# Notebook: An Antibody on a Helical Face of an Ankyrin Repeat Protein

## The covered surface

The surface under this antibody was mostly helical, with aromatic and greasy side chains set among charged ones of both signs. It belongs to an ankyrin repeat domain-containing protein from Bacteroidales, and the sequence may be only one domain of it. Every structure and ranking here is a computer model's opinion of the interface; nothing was measured at the bench.

Target sequence: MRKEQPLIQYDIKVLLALVKSLQGDKVFFKFLAENGYLELAAWSNCVRGDIEALKWLFNNEYPTLAVLSNAIDGEKHAVRWIEHTKDEFLIHFAAACRGDQKSFMWFKAKELQVFIYMITEIREVLKVQVKDSIFWYRWKW

Starting antibody, heavy (VH) and light (VL) chains: VH: EVKLQESGPSLVKPSQTLSLTCSVTGDPSTATPWSWIRQFPGNRLEYMGFVFPDNFADYNPSLKSRISITRDTSKNQYYLDLNSVTTEDTAVYYCANQFGDYWGQGTTVTVSS VL: DIELTQSPATLSVTPGNSVSISCRASQSVVRPGGTNMLFWYQQKSHESPRLLIKYATTLESGIPSRFSGSGSGTDFTLSINSVETEDLAVYFCQQRRNIPHTFGGGTKLEIK

Structure prediction before any mutation:
Amino acid sequence: MRKEQPLIQYDIKVLLALVKSLQGDKVFFKFLAENGYLELAAWSNCVRGDIEALKWLFNNEYPTLAVLSNAIDGEKHAVRWIEHTKDEFLIHFAAACRGDQKSFMWFKAKELQVFIYMITEIREVLKVQVKDSIFWYRWKW
Amino acid sequence: EVKLQESGPSLVKPSQTLSLTCSVTGDPSTATPWSWIRQFPGNRLEYMGFVFPDNFADYNPSLKSRISITRDTSKNQYYLDLNSVTTEDTAVYYCANQFGDYWGQGTTVTVSS
Amino acid sequence: DIELTQSPATLSVTPGNSVSISCRASQSVVRPGGTNMLFWYQQKSHESPRLLIKYATTLESGIPSRFSGSGSGTDFTLSINSVETEDLAVYFCQQRRNIPHTFGGGTKLEIK
């Protein structure tokens, strides 16, 4: 079984593309999907509310990314699972995306700037439902 | 085609442990979480609990003291144990995936002396 | 717990007519992204539940277009346009916003 790559371990250029995909930029979504990062493209859609992307993540052995998206959205089982992992990055990432200031400062103290950008973008996604990004910008899964 | 089949005893005596197995065949994902749901006489549905791929389980608080849900990923099987049953645990027991698009056929369990 | 109250409990209809089934939640089932965590199921006699509508309004693949869902927040409706005889079933709503996930009490659709 292929082990899921931790989000913190992706190359910085890939993570920056992921930030753009989270913003709804189709060019960077397509870049991720076509260059071996389909799991990140799916995850960006999943965070933006695409339930078929969530199914794809589970069905393709990316359960941590799938559960992380649900934890960002405050789903209680997912939050409990993230805490169960004892993974400081995952715990602080999910909490910061929900607005926890202590977890946001954890990223600042660690100088994890790309994840600060990512968290900021995800928080904007959670404030604003972007109708076109949920059901109209689908990748064929 | 994904198929789910519950199995276990149809009759259990009060105070005993109810043990059920859900077997999943056809293109099943080992990473997909699964749940148990039961349906009482009179049609009321009750969510019982949920198990993650790594055997971390989370339960309906009303059952938490009596319930255990586990999985064997190598066999693609999911297990329900419900301790100290009473006649009020008489129900049809279903397994289902997290998305609700796959449900087992259900197995009827009667708790009676 | 989030309680879901369905009405009516029983509904009789002549084939070809349309019906609506109400589901009210005791508190909002909306997640922070605006998604309504409300689902509708059909259960025919001696069968397991079948998913009809996900996220309040999205029709599950393979479900006839005469079924539709509407509503948001706490008030939701399942509509069946031009009821057919095979629609004889009990219909349930379910919320997945909070643990425990809860179901409505069901609405039995009878065909006249």

Residues are counted straight along each chain as shown, not by an antibody numbering scheme. In the starting model, the heavy chain lay over the target's Phe58, His77, Arg80, Trp81 and His84, while the light chain sat nearer Ile51, Asp73 and Lys76. This design was the first incumbent.

## Heavy-chain loops over the helices

The first candidate carried asparagine in place of heavy Asp54, in CDR-H2. The aspartate hydrogen-bonded to the target's Trp81 and His84 and packed against Trp81. The candidate scored far below the incumbent, which stayed. The model could not place the antibody reliably, so no new contacts can be read. Asparagine is nearly the same size but uncharged, so the lost negative charge probably mattered.

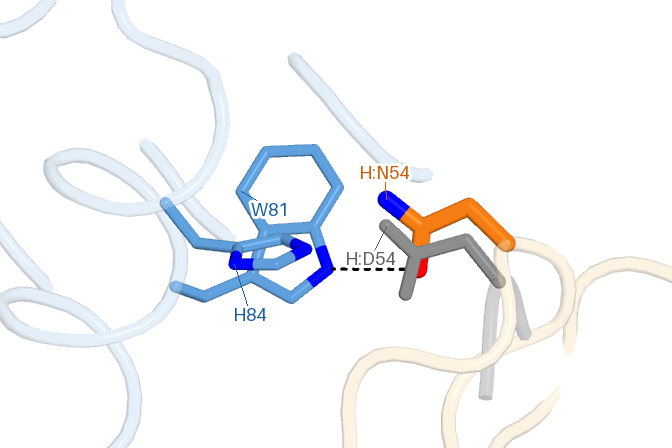
Heavy asparagine in place of Asp54 is shown in orange over the old side chain in gray, with the target's Trp81 and His84 in blue. The close-ups each come from a single predicted structure, whose polar contacts are dashed; the discussion ignores those that don't recur across predictions.

The next candidate combined glycine in place of heavy Ser29, isoleucine in place of heavy Thr30, and threonine in place of light Tyr55. Ser29 had bonded to the backbone of the target's Phe58, Thr30 to the side chain of Glu61, and Tyr55 had rested on Ile51. Computed binding stayed about level, and the incumbent was kept. Gly29 only grazed Asn59 and Ile30 held nothing steadily, yet light Thr55 still met Ile51. The two lost hydrogen bonds were probably worth little, though compensation among the three replacements cannot be excluded.

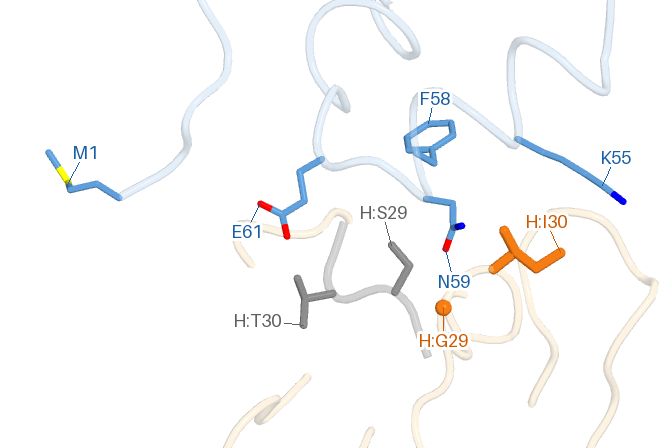
Heavy glycine in place of Ser29 and isoleucine in place of Thr30 are shown near the target's Phe58, Asn59 and Glu61.

In CDR-H3, glutamine replaced heavy Phe99, whose ring had packed against the target's Leu54, Lys55 and Phe58. The replacement was predicted to destabilize the complex severely, and the incumbent stood. No dependable arrangement of the two proteins emerged. A polar side chain probably could not stand in for an aromatic ring against this largely greasy patch.

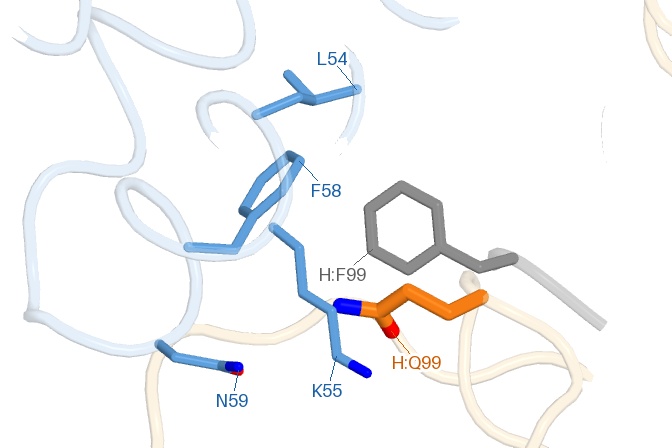
Heavy glutamine in place of Phe99 is shown with the target's Leu54, Lys55 and Phe58.

## Heavy Asp58 and its neighbors

Another candidate brought together leucine in place of heavy Thr30, glutamate in place of heavy Asp58, and threonine in place of light Gly34. Thr30 bonded to the target's Glu61; Asp58, in CDR-H2, bonded to His77 and formed a salt bridge with Arg80; Gly34 made only slight contact with Gln129. The candidate ranked far lower, and the incumbent was unchanged. The predicted interface was too uncertain to read, and the combination alone could not show which replacement was responsible.

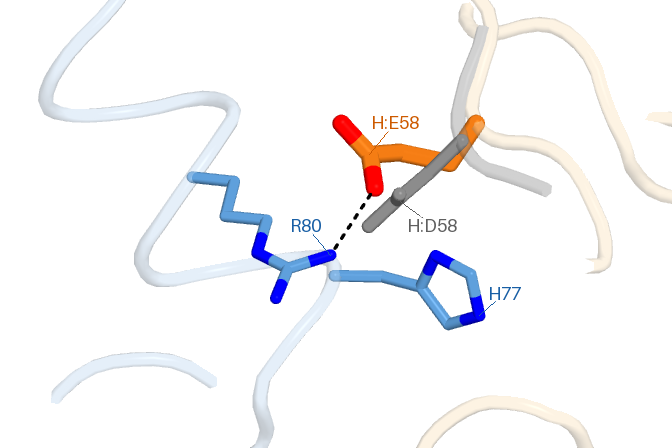
Heavy glutamate in place of Asp58 is shown with the target's His77 and Arg80.

Glutamate in place of heavy Asp58 was then tried alone, against the same contacts with His77 and Arg80. It too was predicted to bind far worse, so the incumbent remained, and this one replacement was enough for a large predicted loss. Again the model gave no trustworthy pose. Since the charge was kept, the extra length of glutamate is the likely problem.

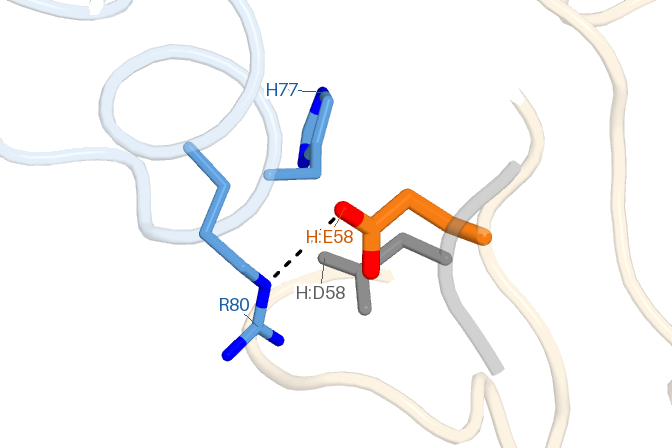
Heavy glutamate in place of Asp58, as a single replacement, is shown with the target's His77 and Arg80.

A further candidate put histidine in place of heavy Thr32, serine in place of heavy Asp58, and leucine in place of light Tyr55. Thr32 had bonded to the target's Asn59, Asp58 had its pairing with His77 and Arg80, and Tyr55 lay on Ile51. Computed binding went down sharply, and the incumbent held. The complex could not be modelled with confidence. Serine cannot form a salt bridge with Arg80, which may have contributed, but the three replacements were not separated.

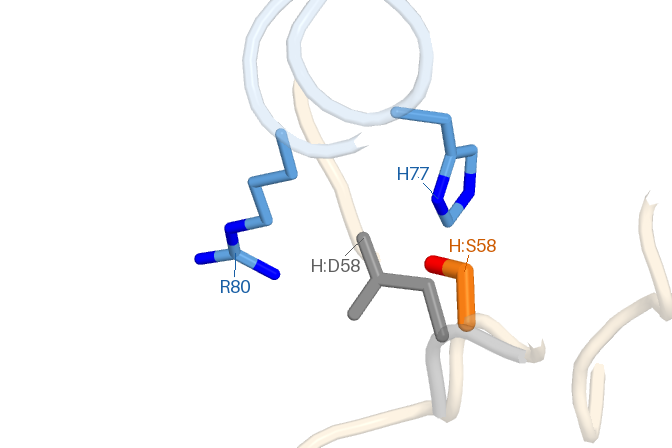
Heavy serine in place of Asp58, laid onto the earlier design's pose, is shown with the target's His77 and Arg80.

## The aromatic side chains of CDR-H2

Tyrosine replaced heavy Phe56, which packed against the target's Arg80, Trp81 and His84. The candidate scored level with the incumbent, which was retained. Tyr56 touched the same three residues, so the added hydroxyl was apparently tolerated as long as the ring remained.

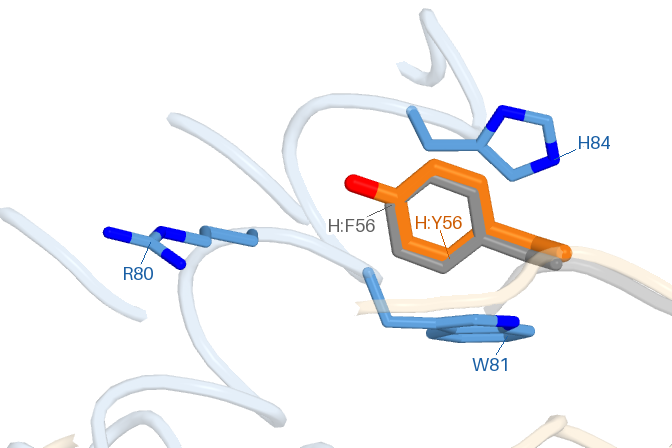
Heavy tyrosine in place of Phe56 is shown with the target's Arg80, Trp81 and His84.

Nearby, leucine took the place of heavy Phe50, whose ring had packed on the target's His77. This candidate scored far above the incumbent and replaced it, so Leu50 was carried forward. Leu50 still packed on His77, while Ser29 lost its bond to the backbone of Phe58. Leucine's smaller side chain may fit better here, but the listed contacts do not explain so large a gain.

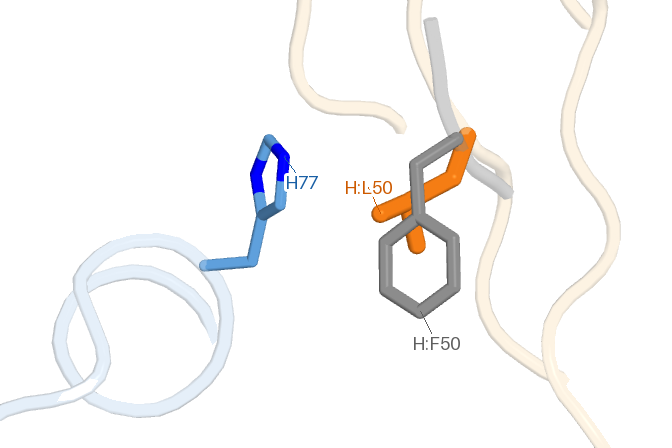
Heavy leucine in place of Phe50 is shown with the target's His77.

## Charged contacts in both chains

With Leu50 in place, serine replaced heavy Asp101, a CDR-H3 residue in a salt bridge with the target's Lys55. The ranking hardly moved, and the incumbent stayed. Ser101 found no lasting partner, although Ser29 regained its bond to the backbone of Phe58. The salt bridge therefore seemed to add little to predicted binding.

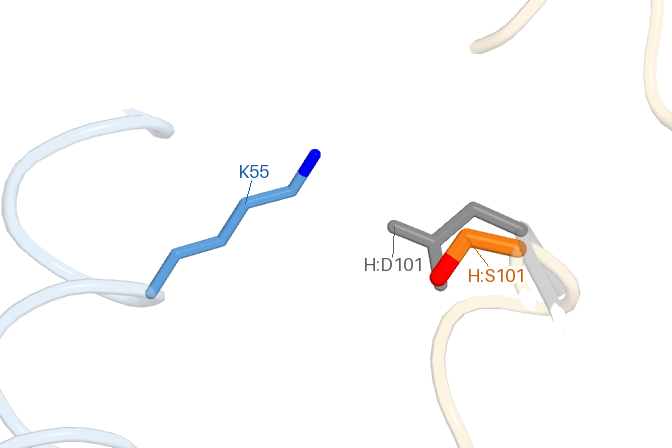
Heavy serine in place of Asp101 is shown with the target's Lys55.

At heavy position 56, arginine now replaced the phenylalanine that packed against the target's Arg80, Trp81 and His84. The candidate was predicted to bind far worse, and the incumbent was kept. Its placement on the target was unresolved. A positive charge beside Arg80 is likely unfavorable, and the aromatic ring was gone as well.

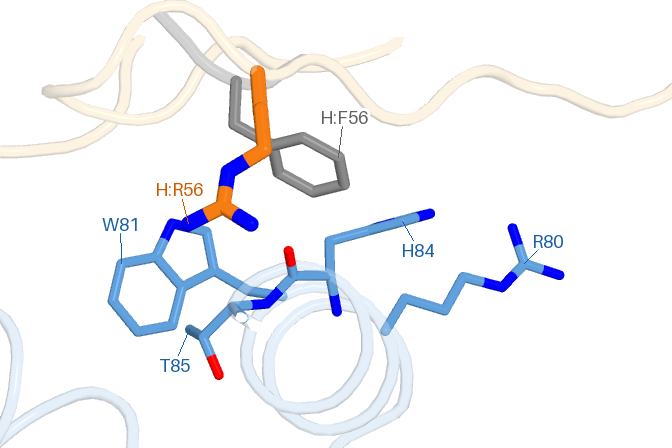
Heavy arginine in place of Phe56 is shown with the target's Arg80, Trp81 and His84.

In CDR-L1, lysine replaced light Arg31, which packed on the target's Asp73 and formed a salt bridge with it. Computed binding was essentially unchanged, leaving the incumbent in place. Lys31 kept both interactions and added a salt bridge with Glu75. Either positive side chain appears to suit this acidic spot.

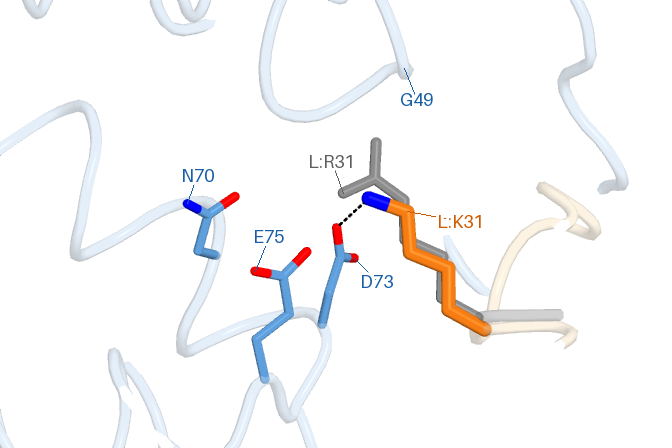
Light lysine in place of Arg31 is shown with the target's Asp73 and Glu75.

Beside it, isoleucine replaced light Pro32, which had packed on the target's Asp73. The candidate ranked plainly higher and became the incumbent, adding light Ile32 to heavy Leu50. Ile32 packed on Asp73 and also on the target's Arg98, while heavy Asp58 lost its packing on Arg80. The wider reach of the isoleucine side chain is a plausible reason for the gain.

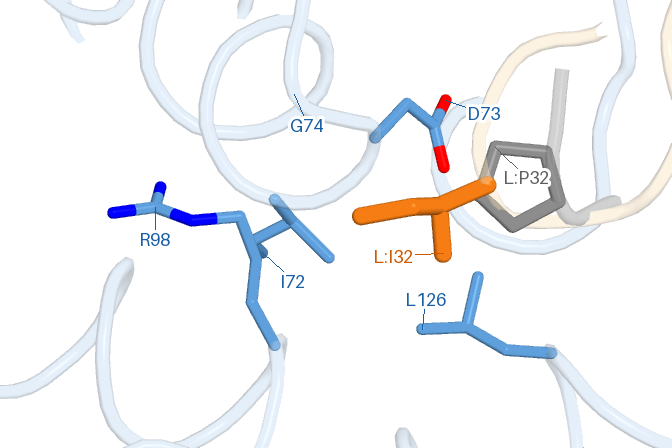
Light isoleucine in place of Pro32 is shown with the target's Asp73 and Arg98.

## Light CDR3 and the heavy-chain edge

The following candidate joined alanine in place of heavy Ser29, lysine in place of heavy Thr30, and glycine in place of light Ile99. Ser29 bonded to the backbone of the target's Phe58 and packed on Asn59, Thr30 scarcely met Glu61, and Ile99 packed on Lys76, His77 and Arg80. Together they were predicted to stabilize the complex plainly, and all three were carried forward in a new incumbent.

The antibody shifted on the target. Ala29 kept Asn59, Lys30 had no steady partner, and the backbone of Gly99 bonded to Glu75. Light Arg31 gained contacts with Gly49 and Ile51 but lost its packing on Asp73; heavy Asp101 lost its salt bridge with Lys55. With three replacements and a moved pose, the gain cannot be assigned to any one of them.

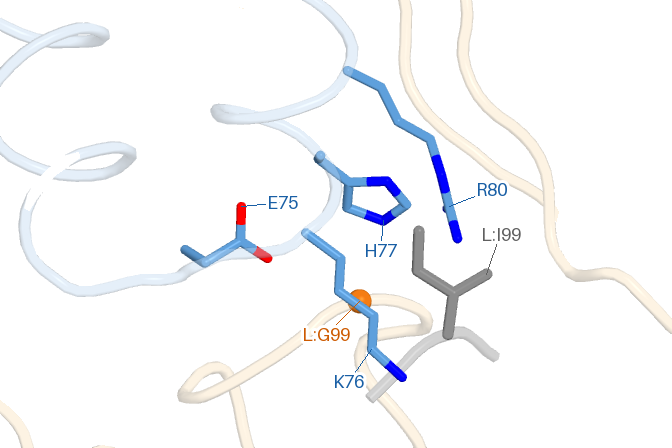
Light glycine in place of Ile99 is shown with the target's Glu75, Lys76, His77 and Arg80.

Tyrosine then replaced light Gly99, whose backbone bonded to the target's Glu75. Computed binding fell far below the incumbent, which stood. Tyr99 packed on His77, but the bond to Glu75 disappeared, heavy Tyr47 lost its contacts with His77, and light Arg31 let go of Gly49. The heavy chain's contacts with Leu54 and Lys55 returned without rescuing the ranking. The bulk of tyrosine probably displaced its neighbors.

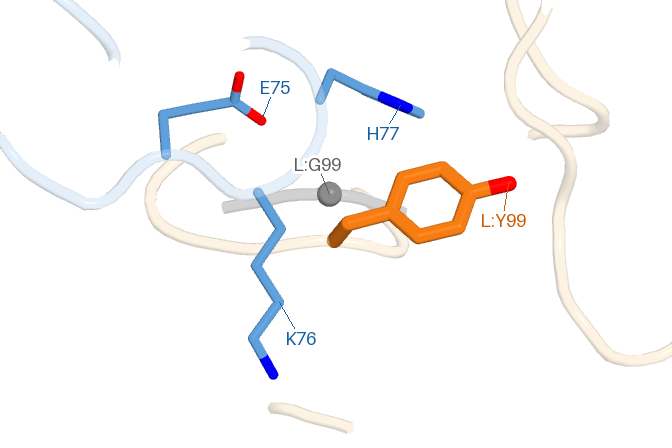
Light tyrosine in place of Gly99 is shown with the target's Glu75, Lys76 and His77.

Another candidate combined glycine in place of heavy Phe52, asparagine in place of heavy Phe99, and glycine in place of light Arg97. Phe52 packed on the target's Val67, His77 and Trp81, Phe99 on Lys55, and Arg97 formed a salt bridge with Asp73. The candidate ranked far lower, and the incumbent stayed. No clear binding arrangement was predicted. Losing two aromatic rings and a positive charge probably hurt, but their shares are unknown.

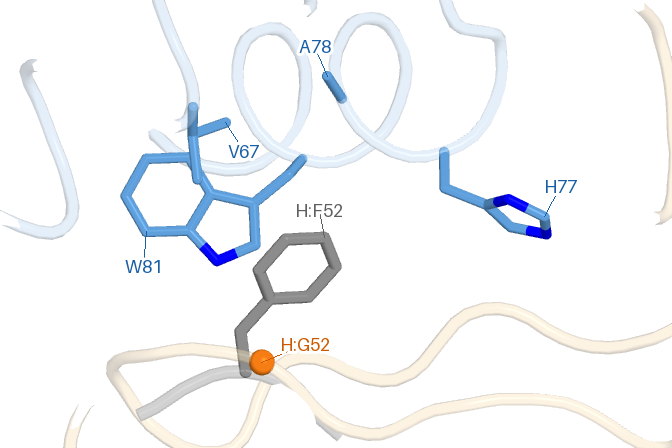
Heavy glycine in place of Phe52 is shown with the target's Val67, His77 and Trp81.

Phenylalanine replaced heavy Gln98, a CDR-H3 residue packed against the target's Phe58. The candidate finished about even, so the incumbent was kept. Phe98 still packed on Phe58, but heavy Tyr47 lost both its hydrogen bond to His77 and its packing there. Any benefit of the added ring may have been offset by that loss.

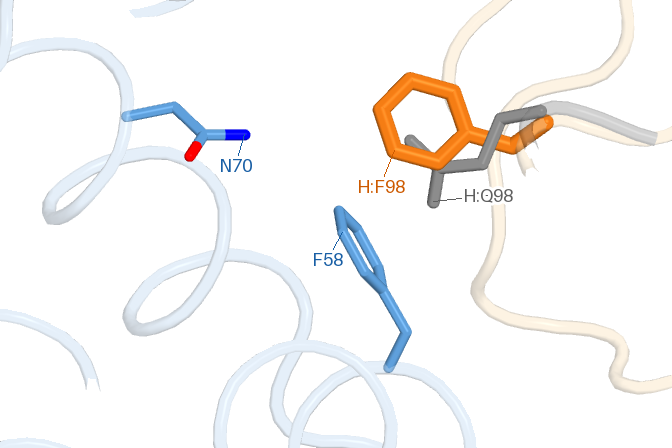
Heavy phenylalanine in place of Gln98 is shown with the target's Phe58.

The overall best was therefore the design with heavy Ala29, Lys30 and Leu50 and light Ile32 and Gly99, which scored far above the starting antibody.

Best design, heavy and light chains: VH: EVKLQESGPSLVKPSQTLSLTCSVTGDPAKATPWSWIRQFPGNRLEYMGLVFPDNFADYNPSLKSRISITRDTSKNQYYLDLNSVTTEDTAVYYCANQFGDYWGQGTTVTVSS VL: DIELTQSPATLSVTPGNSVSISCRASQSVVRIGGTNMLFWYQQKSHESPRLLIKYATTLESGIPSRFSGSGSGTDFTLSINSVETEDLAVYFCQQRRNGPHTFGGGTKLEIK

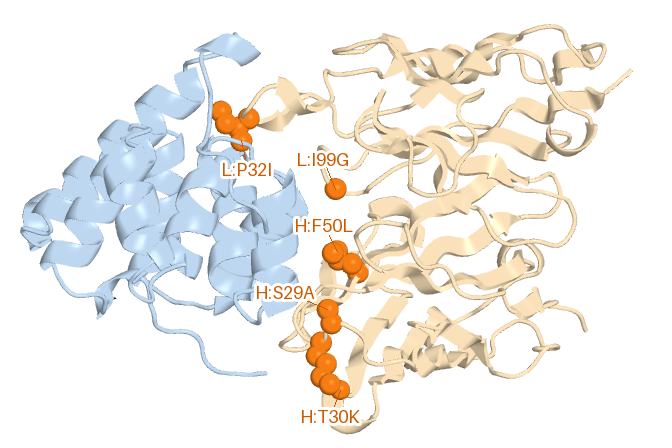
The whole final complex is shown with the target in pale blue, the antibody in pale orange, and the side chains that differ from the start as orange spheres.

## What this target wants from a binder

The predictions favor a heavy chain that keeps aspartate at positions 54 and 58. The first faces Trp81 and His84 and did not tolerate loss of its charge; the second faces His77 and Arg80 and did not tolerate even the longer glutamate. Position 56 wants an aromatic ring, phenylalanine or tyrosine, and not arginine beside Arg80. Position 50 favors leucine over phenylalanine against His77. Phe99 should stay rather than become glutamine; Phe52 is probably worth keeping too, though it was tested only in company.

On the light chain, a positive side chain at position 31 suits Asp73, and isoleucine is favored over proline at 32. At 99, glycine is favored over tyrosine; its advantage over isoleucine is less certain, because that change arrived with two others. Heavy Asp101 looked dispensable, and the hydrogen bonds from heavy Ser29 and Thr30 were not essential. The main things to avoid are altered acids at heavy 54 and 58, polar or charged substitutes for the key aromatic rings, and bulk at light 99.